Our target is a bacterial p-cresol methylhydroxylase, or possibly just one part of that enzyme. The site we are looking at spans helices and loops, and it mixes positive and negative charges with a few aromatic and aliphatic side chains. The binder is a nanobody, numbered sequentially along its chain rather than by an antibody scheme.

Here is the target: MKSAIRTTIAMAALLGAALPAAGAEPEGKEVFDRYCIHCHGPGNETPGTLQLARTRGKELALLTERTDLAPEYIRHVVRHGLRSMPAFVPSELTDAHLEALVRYLTAGR

And here is the starting nanobody: QVQLQESGGGLVQAGGSLRLSCAASGSTSKIISMGWYRQAPGKQREFVAISEEDDDDEAGSVKGRFTISRDNAKNTVYLQMNSLEPEDTAVYYCNVTVKGRSYWGQGTQVTVSA

Folding the sequences together gives this model.
């Protein structure tokens, strides 16, 4: 009987895992730039940033620099609006886009 | 630093009322907003109501039943909860925003029995 040569190859299983690209969901910055930046962009020319500067103070005016926004509140305001800010329905801004936006606006925390 | 103390939770029968309070103490000179959030068993925390300097707002599911109010002299926010339903059962959390910072209470349990 021939002895079989056993090659114990410790295969790095990490190369066998094809990580799916997360390519179905947009980046939160892309969502912000598409839907929000025209009112909430930097500078004193965008009406959302100006309104927040007047009502909350300059330090809280730029949404992308806020560290105090609750994720649940962002979802509420985007879906229902607030004063002159319009609501965004899911057919305009999907739930997946909303979650990406929430992650983007809260990531600096 | 800001410390938050929620109170007013408890057990109530459907159709009943409760009033939640949240008192802020410590460095409270620049409170921007005070609000309520809730988390039911097995669910994500959700927005309930907020009082900001110029605006109050409530979630659609509680609008007309819950009313937020605020006593700035006491740095205290209230949530008047009327016509309570079993679906309102949750831990209710107070959130207070000062300039650049957000603080959360430890939560108060509200249980609505059928």
């Amino acid at each position: 009987m021939k002895s079989a040569i056993r090659t114990t190859i410790a295969m790095a299983a990490l190369l066998g895992a094809a990580l799916p690209a997360a390519g179905a969901e947009p980046e939160g910055k892309e969502v912000f730039d598409r839907y929000c930046i025209h009112c909430h962009g930097p500078g004193n020319e965008t009406p959302g940033t100006l309104q927040l500067a007047r009502t909350r103070g300059k330090e809280l005016a730029l949404l992308t620099e806020r560290t105090d926004l609750a994720p649940e509140y962002i979802r509420h305001v985007v879906r229902h609006g607030l004063r002159s800010m319009p609501a965004f329905v899911p057919s305009e801004l999907t739930d997946a886009h909303l979650e990406a936006l929430v992650r983007y606006l809260t990531a600096g925390r | 630093q800001v410390q938050l103390q929620e109170s007013g939770g408890g057990l109530v029968q459907a159709g009943g009322s409760l009033r939640l309070s949240c008192a802020a103490s410590g460095s409270t000179s620049k409170i921007i907003s005070m609000g309520w959030y809730r988390q039911a068993p097995g669910k994500q925390r959700e927005f309930v109501a907020i009082s900001e300097e110029d605006d109050d707002d409530e979630a659609g599911s509680v609008k007309g039943r819950f009313t937020i109010s605020r006593d700035n002299a006491k740095n205290t926010v209230y949530l008047q909860m009327n016509s309570l339903e079993p679906e309102d059962t949750a831990v209710y959390y107070c959130n207070v925003t000062v300039k650049g910072r957000s603080y959360w209470g430890q939560g108060t349990q509200v249980t609505v029995s059928a």

Every structure you will meet is a prediction, and every verdict on binding is computed from such structures rather than measured.

At the outset, the nanobody's framework lies against Ala70, Glu72, Tyr73 and His76 of the target. CDR1 reaches Leu60, CDR2 meets Arg56, Tyr73, His76 and Arg83, and CDR3 sits by Thr67 and Asp68. Each candidate makes a substitution in the nanobody and is compared with the template, meaning whichever design leads at that moment.

We begin in CDR1 with p.Ile32Thr, where the isoleucine rests against the target's Leu60. The candidate ranks about level with the template, which stays in place. Threonine keeps the contact with Leu60. Both side chains branch at the beta carbon, so that shared shape may be enough here.

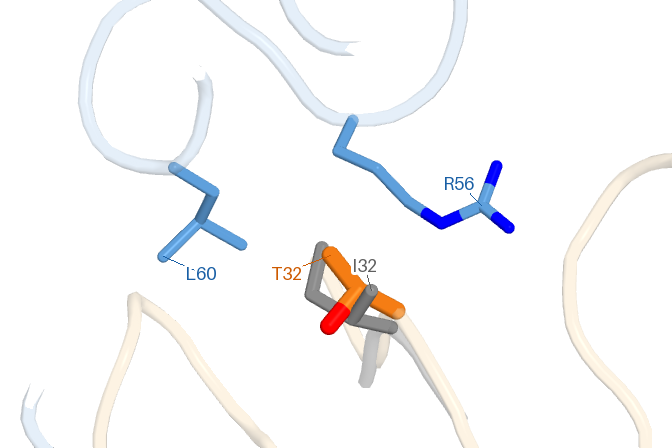
The p.Ile32Thr substitution near target Arg56 and Leu60, with the old side chain gray, the new one orange and the target's residues blue. Dashes in these pictures mark polar contacts in a single prediction; the text goes by what most predictions agree on, which may be fewer bonds.

Now to CDR3 and p.Thr97Ser. The threonine leans on the target's Asp68 without forming a hydrogen bond. This substitution is predicted to boost binding greatly, and the candidate becomes our template. Serine stays against Asp68 and also hydrogen-bonds to it. Shedding the methyl group probably lets the hydroxyl turn toward the carboxylate.

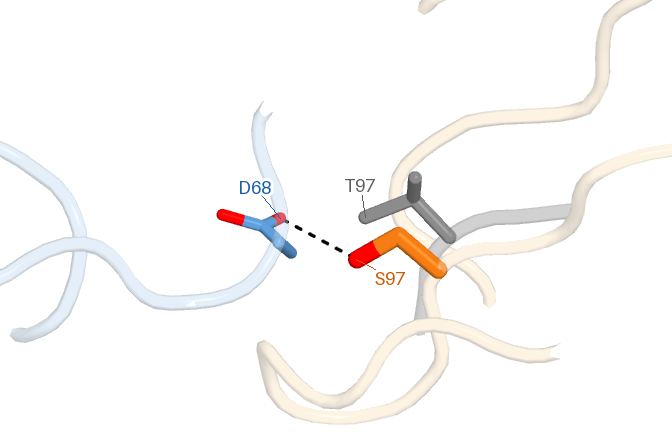
The p.Thr97Ser substitution beside target Asp68.

With Ser97 in place, we try p.Ile32Pro, again replacing the partner of the target's Leu60. It ranks far worse. Proline only grazes Arg56 and Leu60. Its ring restricts the backbone and offers little outward reach, so it may both distort CDR1 and leave the leucine uncovered.

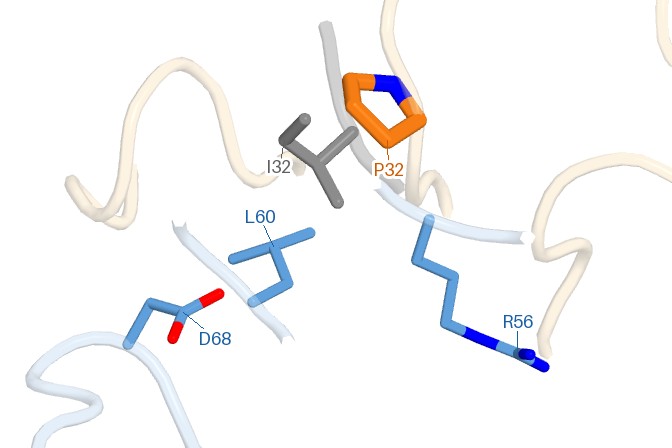
The p.Ile32Pro substitution with target Arg56, Leu60 and Asp68.

Next is p.Ser102Thr, at another CDR3 residue that touches the target's Asp68. The change is expected to hurt badly. Threonine still meets Asp68, but the binder's Ser97 loses its original bond and close fit there, bonding to the aspartate's backbone instead. A hydrogen bond that the template makes from its Glu52 to the target's Tyr73 also goes. The added methyl seems to upset the arrangement around Asp68.

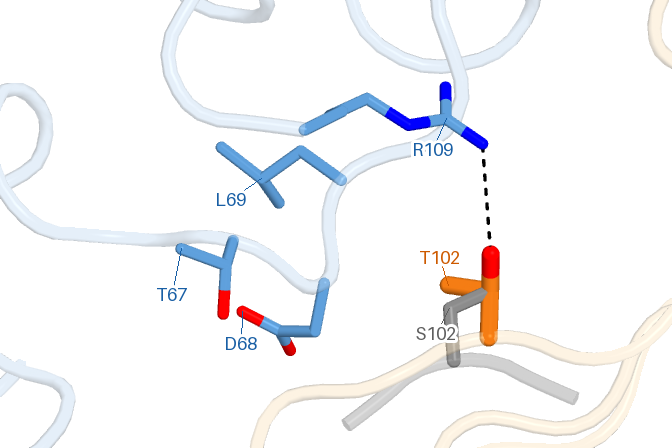
The p.Ser102Thr substitution with target Thr67, Asp68, Leu69 and Arg109.

What about p.Ser97Ala? The serine, remember, sits snugly against the target's Asp68 and hydrogen-bonds to it. Alanine ranks worse. It makes only faint contact with the aspartate, and since it is simply serine without the hydroxyl, this suggests that being small is not sufficient.

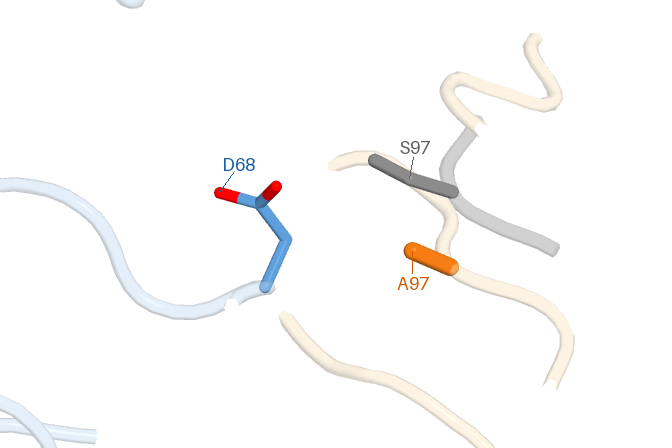
The p.Ser97Ala substitution beside target Asp68.

Over in CDR2, p.Asp57Trp replaces an aspartate that hydrogen-bonds to the target's His76. The prediction is for greatly diminished binding. The model cannot place this candidate on the target reliably, so we have no new contacts to interpret. Losing a polar partner for the histidine and adding a bulky ring are both plausible causes.

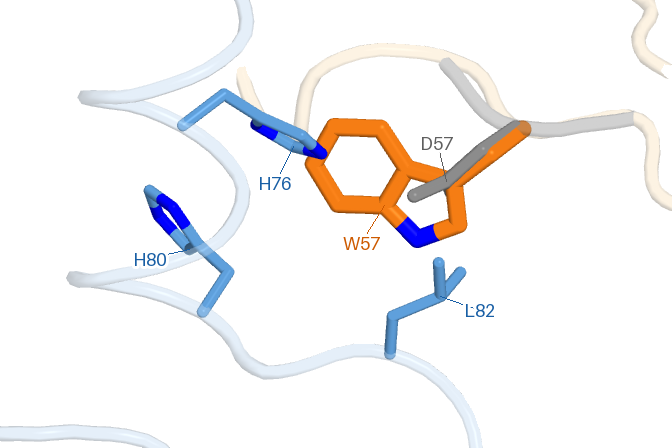
The p.Asp57Trp variant laid onto the earlier design's pose, with target His76, His80 and Leu82.

We return to the serine bonded to the target's Asp68, this time with p.Ser97Val. This is expected to hurt. Valine touches Asp68, but its side chain cannot form a hydrogen bond. Of the four residues we have seen here, only serine makes that bond, which is likely why it leads.

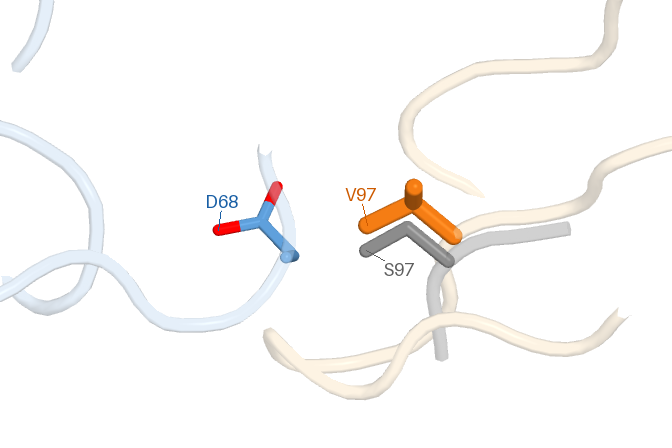
The p.Ser97Val substitution beside target Asp68.

Further along CDR3 comes p.Gly100Asp. The glycine hydrogen-bonds through its backbone to the target's Thr67. The candidate ranks worse than the template. That backbone bond survives, but the binder's Trp104 takes over from Phe47 in touching the target's Glu72, and the bond from Glu52 to Tyr73 disappears. A new negative charge near the target's Glu65 and Asp68 may be unwelcome.

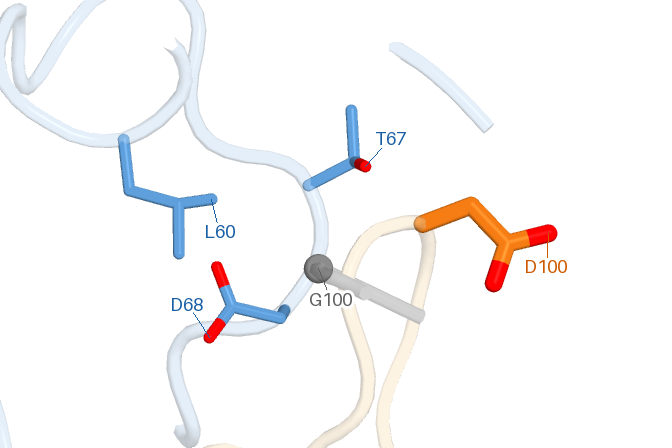
The p.Gly100Asp substitution with target Leu60, Thr67 and Asp68.

Consider p.Ile32Leu, which swaps the isoleucine facing the target's Leu60 for its isomer. It is predicted to diminish binding. Leucine still reaches Leu60, so the contacts do not explain the drop. Perhaps the position prefers a branch close to the backbone, as isoleucine and threonine have.

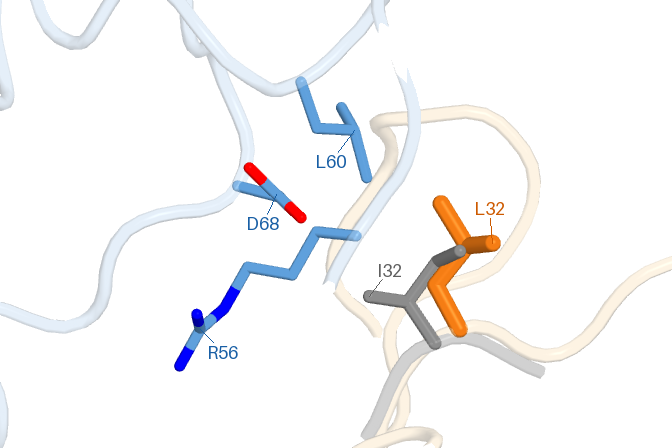
The p.Ile32Leu substitution with target Arg56, Leu60 and Asp68.

At the same spot against Leu60, p.Ile32Phe brings in an aromatic ring. We get a candidate that ranks worse. Phenylalanine touches both Leu60 and Arg56 of the target, while the binder's Glu52 loses its close fit against Arg56. The ring may be gaining its contact at a neighbor's expense.

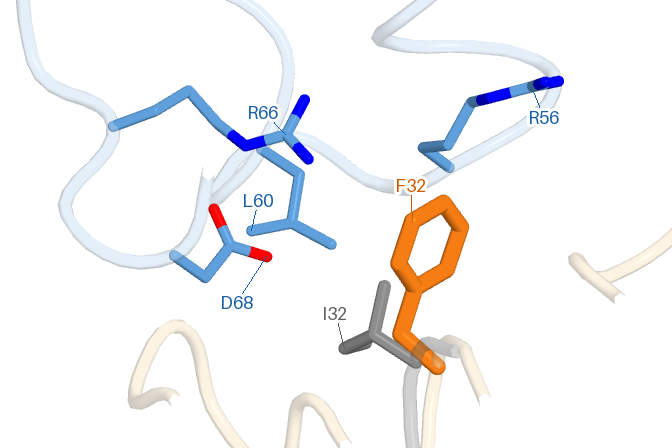
The p.Ile32Phe substitution with target Arg56, Leu60, Arg66 and Asp68.

In CDR2, p.Ala59Leu enlarges a residue that only brushes the target's His76. Predicted binding is essentially unchanged, and we keep the template. Leucine comes no more firmly into contact with His76, which suggests that this position lies at the rim of the interface.

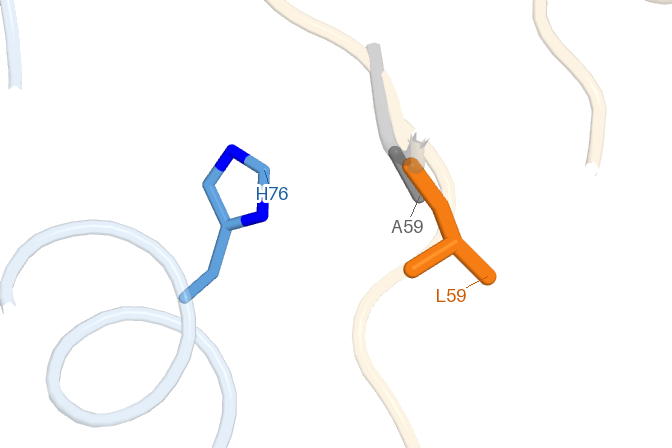
The p.Ala59Leu substitution near target His76.

Also in CDR2, p.Ile50Met replaces an isoleucine lying against the target's Tyr73. The substitution is expected to hurt. Methionine retains that contact, though the hydrogen bond from the binder's Glu52 to the same tyrosine is lost. A flexible, unbranched chain may support the ring less well than isoleucine does.

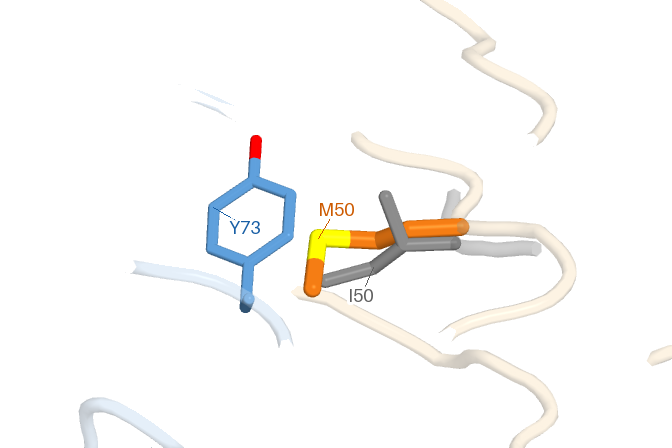
The p.Ile50Met substitution beside target Tyr73.

That brings us to p.Glu53Gly, where a CDR2 glutamate makes only glancing contact with the target's Thr55 and Arg56. It ranks better, and we carry it forward in the template. Glycine merely skims Thr55, so the interest lies with its neighbors. Glu52 gains a salt bridge with the target's Arg66, and Asp55 settles against Leu82. Removing one charge from this very acidic loop, and loosening its backbone, probably helps the remaining acids find partners. Notice that Glu52 loses its bond to Tyr73 here too, so that bond is evidently dispensable.

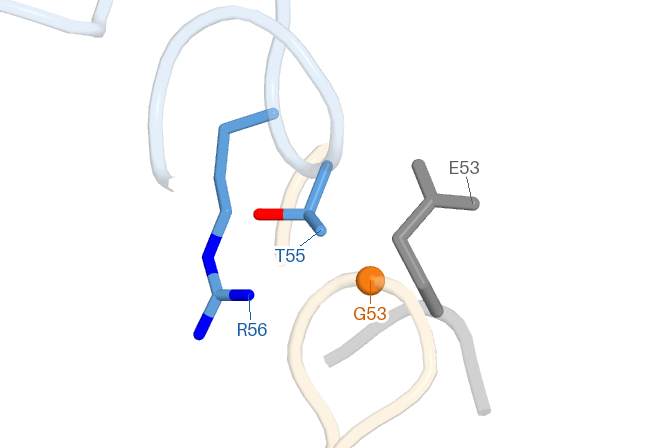
The p.Glu53Gly substitution near target Thr55 and Arg56.

Back in CDR3, we take p.Gly100Leu, at the glycine whose backbone bonds to the target's Thr67. This is predicted to boost binding, and Leu100 joins the template. The backbone bond holds, and the new side chain nestles against the target's Leu60 and Arg66. Elsewhere, the binder's Asp55 gains close contact with Arg56, while Ser102 eases away from Asp68. Leucine likely covers a nonpolar patch formed by Leu60 and the arginine's carbon chain, something neither glycine nor aspartate can do well.

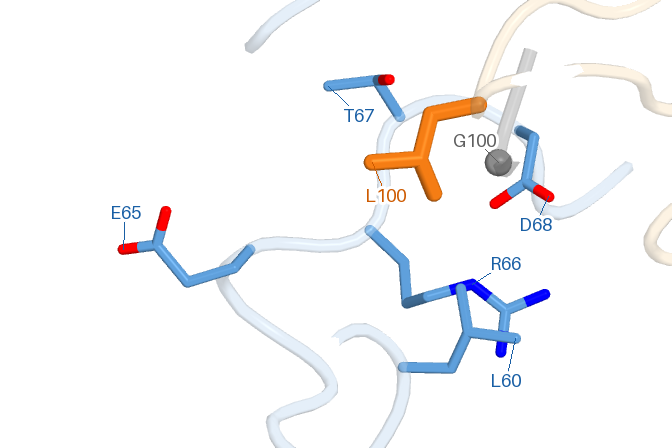
The p.Gly100Leu substitution with target Leu60, Glu65, Arg66, Thr67 and Asp68.

Now p.Asp55Glu lengthens a CDR2 aspartate that lies against the target's Arg56 and Arg83 and forms salt bridges with both. The longer acid ranks worse. It still touches Arg56 but bridges only to Arg83. The binder's Leu100 shifts from Leu60 and Arg66 onto Asp68, Asp57 loosens against His76, and Glu52 ends up near the like-charged Asp68. One extra methylene appears to be enough to unsettle the fit.

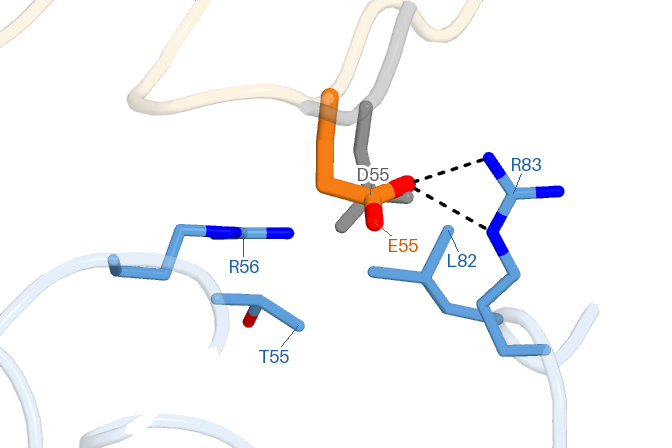
The p.Asp55Glu substitution with target Thr55, Arg56, Leu82 and Arg83.

With p.Asp55Ile, that same partner of the two arginines becomes hydrophobic. Binding is predicted to diminish. Isoleucine rests against the target's Leu82 and Arg83, but the salt bridges are gone, and the binder's Asp57 again loosens against His76. Taken with glutamate, this suggests that both the charge and the short reach of aspartate matter.

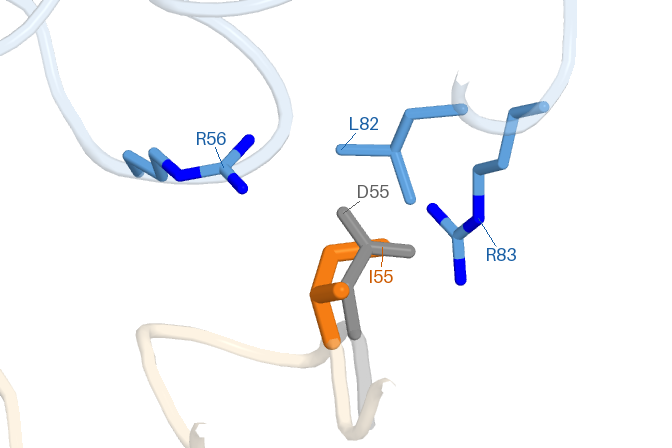
The p.Asp55Ile substitution with target Arg56, Leu82 and Arg83.

In p.Leu100His, we replace the leucine that covers the target's Leu60 and Arg66 and bonds through its backbone to Thr67. Histidine is expected to hurt. It preserves the backbone bond but neither side-chain contact. The binder's Tyr37 gains contact with Tyr73, while Asp57 slackens at His76 and Glu52 approaches Asp68. A flat, polar ring is probably a poorer match for the nonpolar patch.

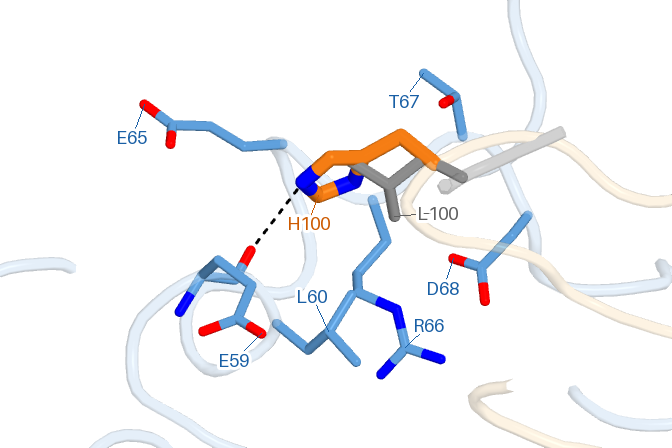
The p.Leu100His substitution with target Leu60, Arg66, Thr67 and Asp68 among the residues drawn.

Then there is p.Ser102Asp, at a CDR3 serine that by now only grazes the target's Asp68. This candidate ranks worse. The new aspartate presses against Asp68, and the binder's Tyr37 picks up contact with Tyr73. Closer contact between two acids is likely to be repulsive, and, as with threonine, extra bulk here may itself be a problem.

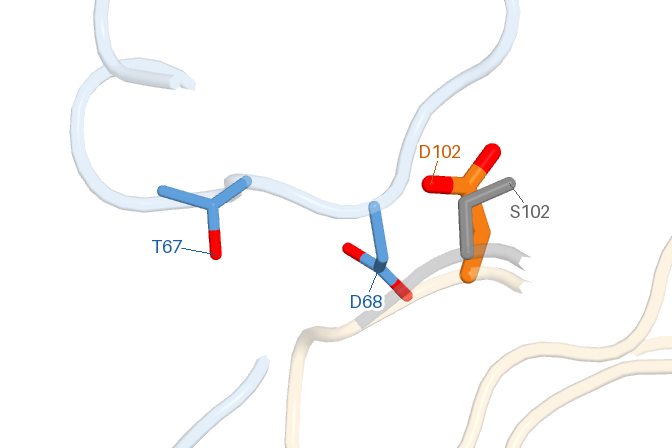
The p.Ser102Asp substitution with target Thr67 and Asp68.

The best design overall therefore carries p.Thr97Ser, p.Glu53Gly and p.Gly100Leu. It ranks far better than the starting nanobody, and its interface is predicted with confidence.

Here is its sequence: QVQLQESGGGLVQAGGSLRLSCAASGSTSKIISMGWYRQAPGKQREFVAISEGDDDDEAGSVKGRFTISRDNAKNTVYLQMNSLEPEDTAVYYCNVSVKLRSYWGQGTQVTVSA

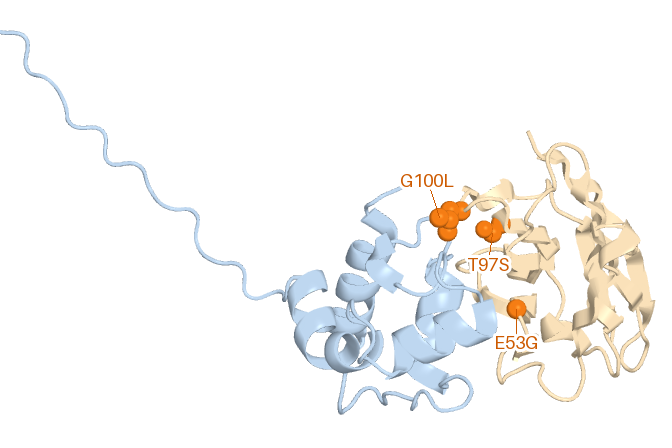
The whole final complex, with the target pale blue, the binder pale orange and the side chains that differ from the start as orange spheres.

So what does this target want from a binder? In CDR3, the predictions favor a small, unbranched hydroxyl at position 97 to bond with the target's Asp68, which gives the largest gain we see. They favor an aliphatic side chain at 100 to cover Leu60 and Arg66 while the backbone holds Thr67, and they prefer serine at 102.

In CDR2, the predictions favor well-placed acids. The binder's Glu52 pairs with Arg56 and Arg66, the short Asp55 bridges Arg56 and Arg83, and Asp57 bonds to His76, with glycine at 53 apparently giving the loop freedom. Beta-branched side chains fare best at 32, against Leu60, and at 50, against Tyr73, while 59 tolerates either alanine or leucine. The framework residues Tyr37, Arg45, Phe47 and Trp104 support the interface along the target's Ala70 to His76, including a salt bridge from Arg45 to Glu72, although no candidate tests them.

Finally, the predictions argue against new acids at 100 or 102, histidine at 100, and extra bulk at 57 or 102. They also disfavor proline, leucine or phenylalanine at 32, methionine at 50, and a longer or uncharged residue at 55. Above all, they favor side chains that suit their own patch of the target without pulling their neighbors off theirs.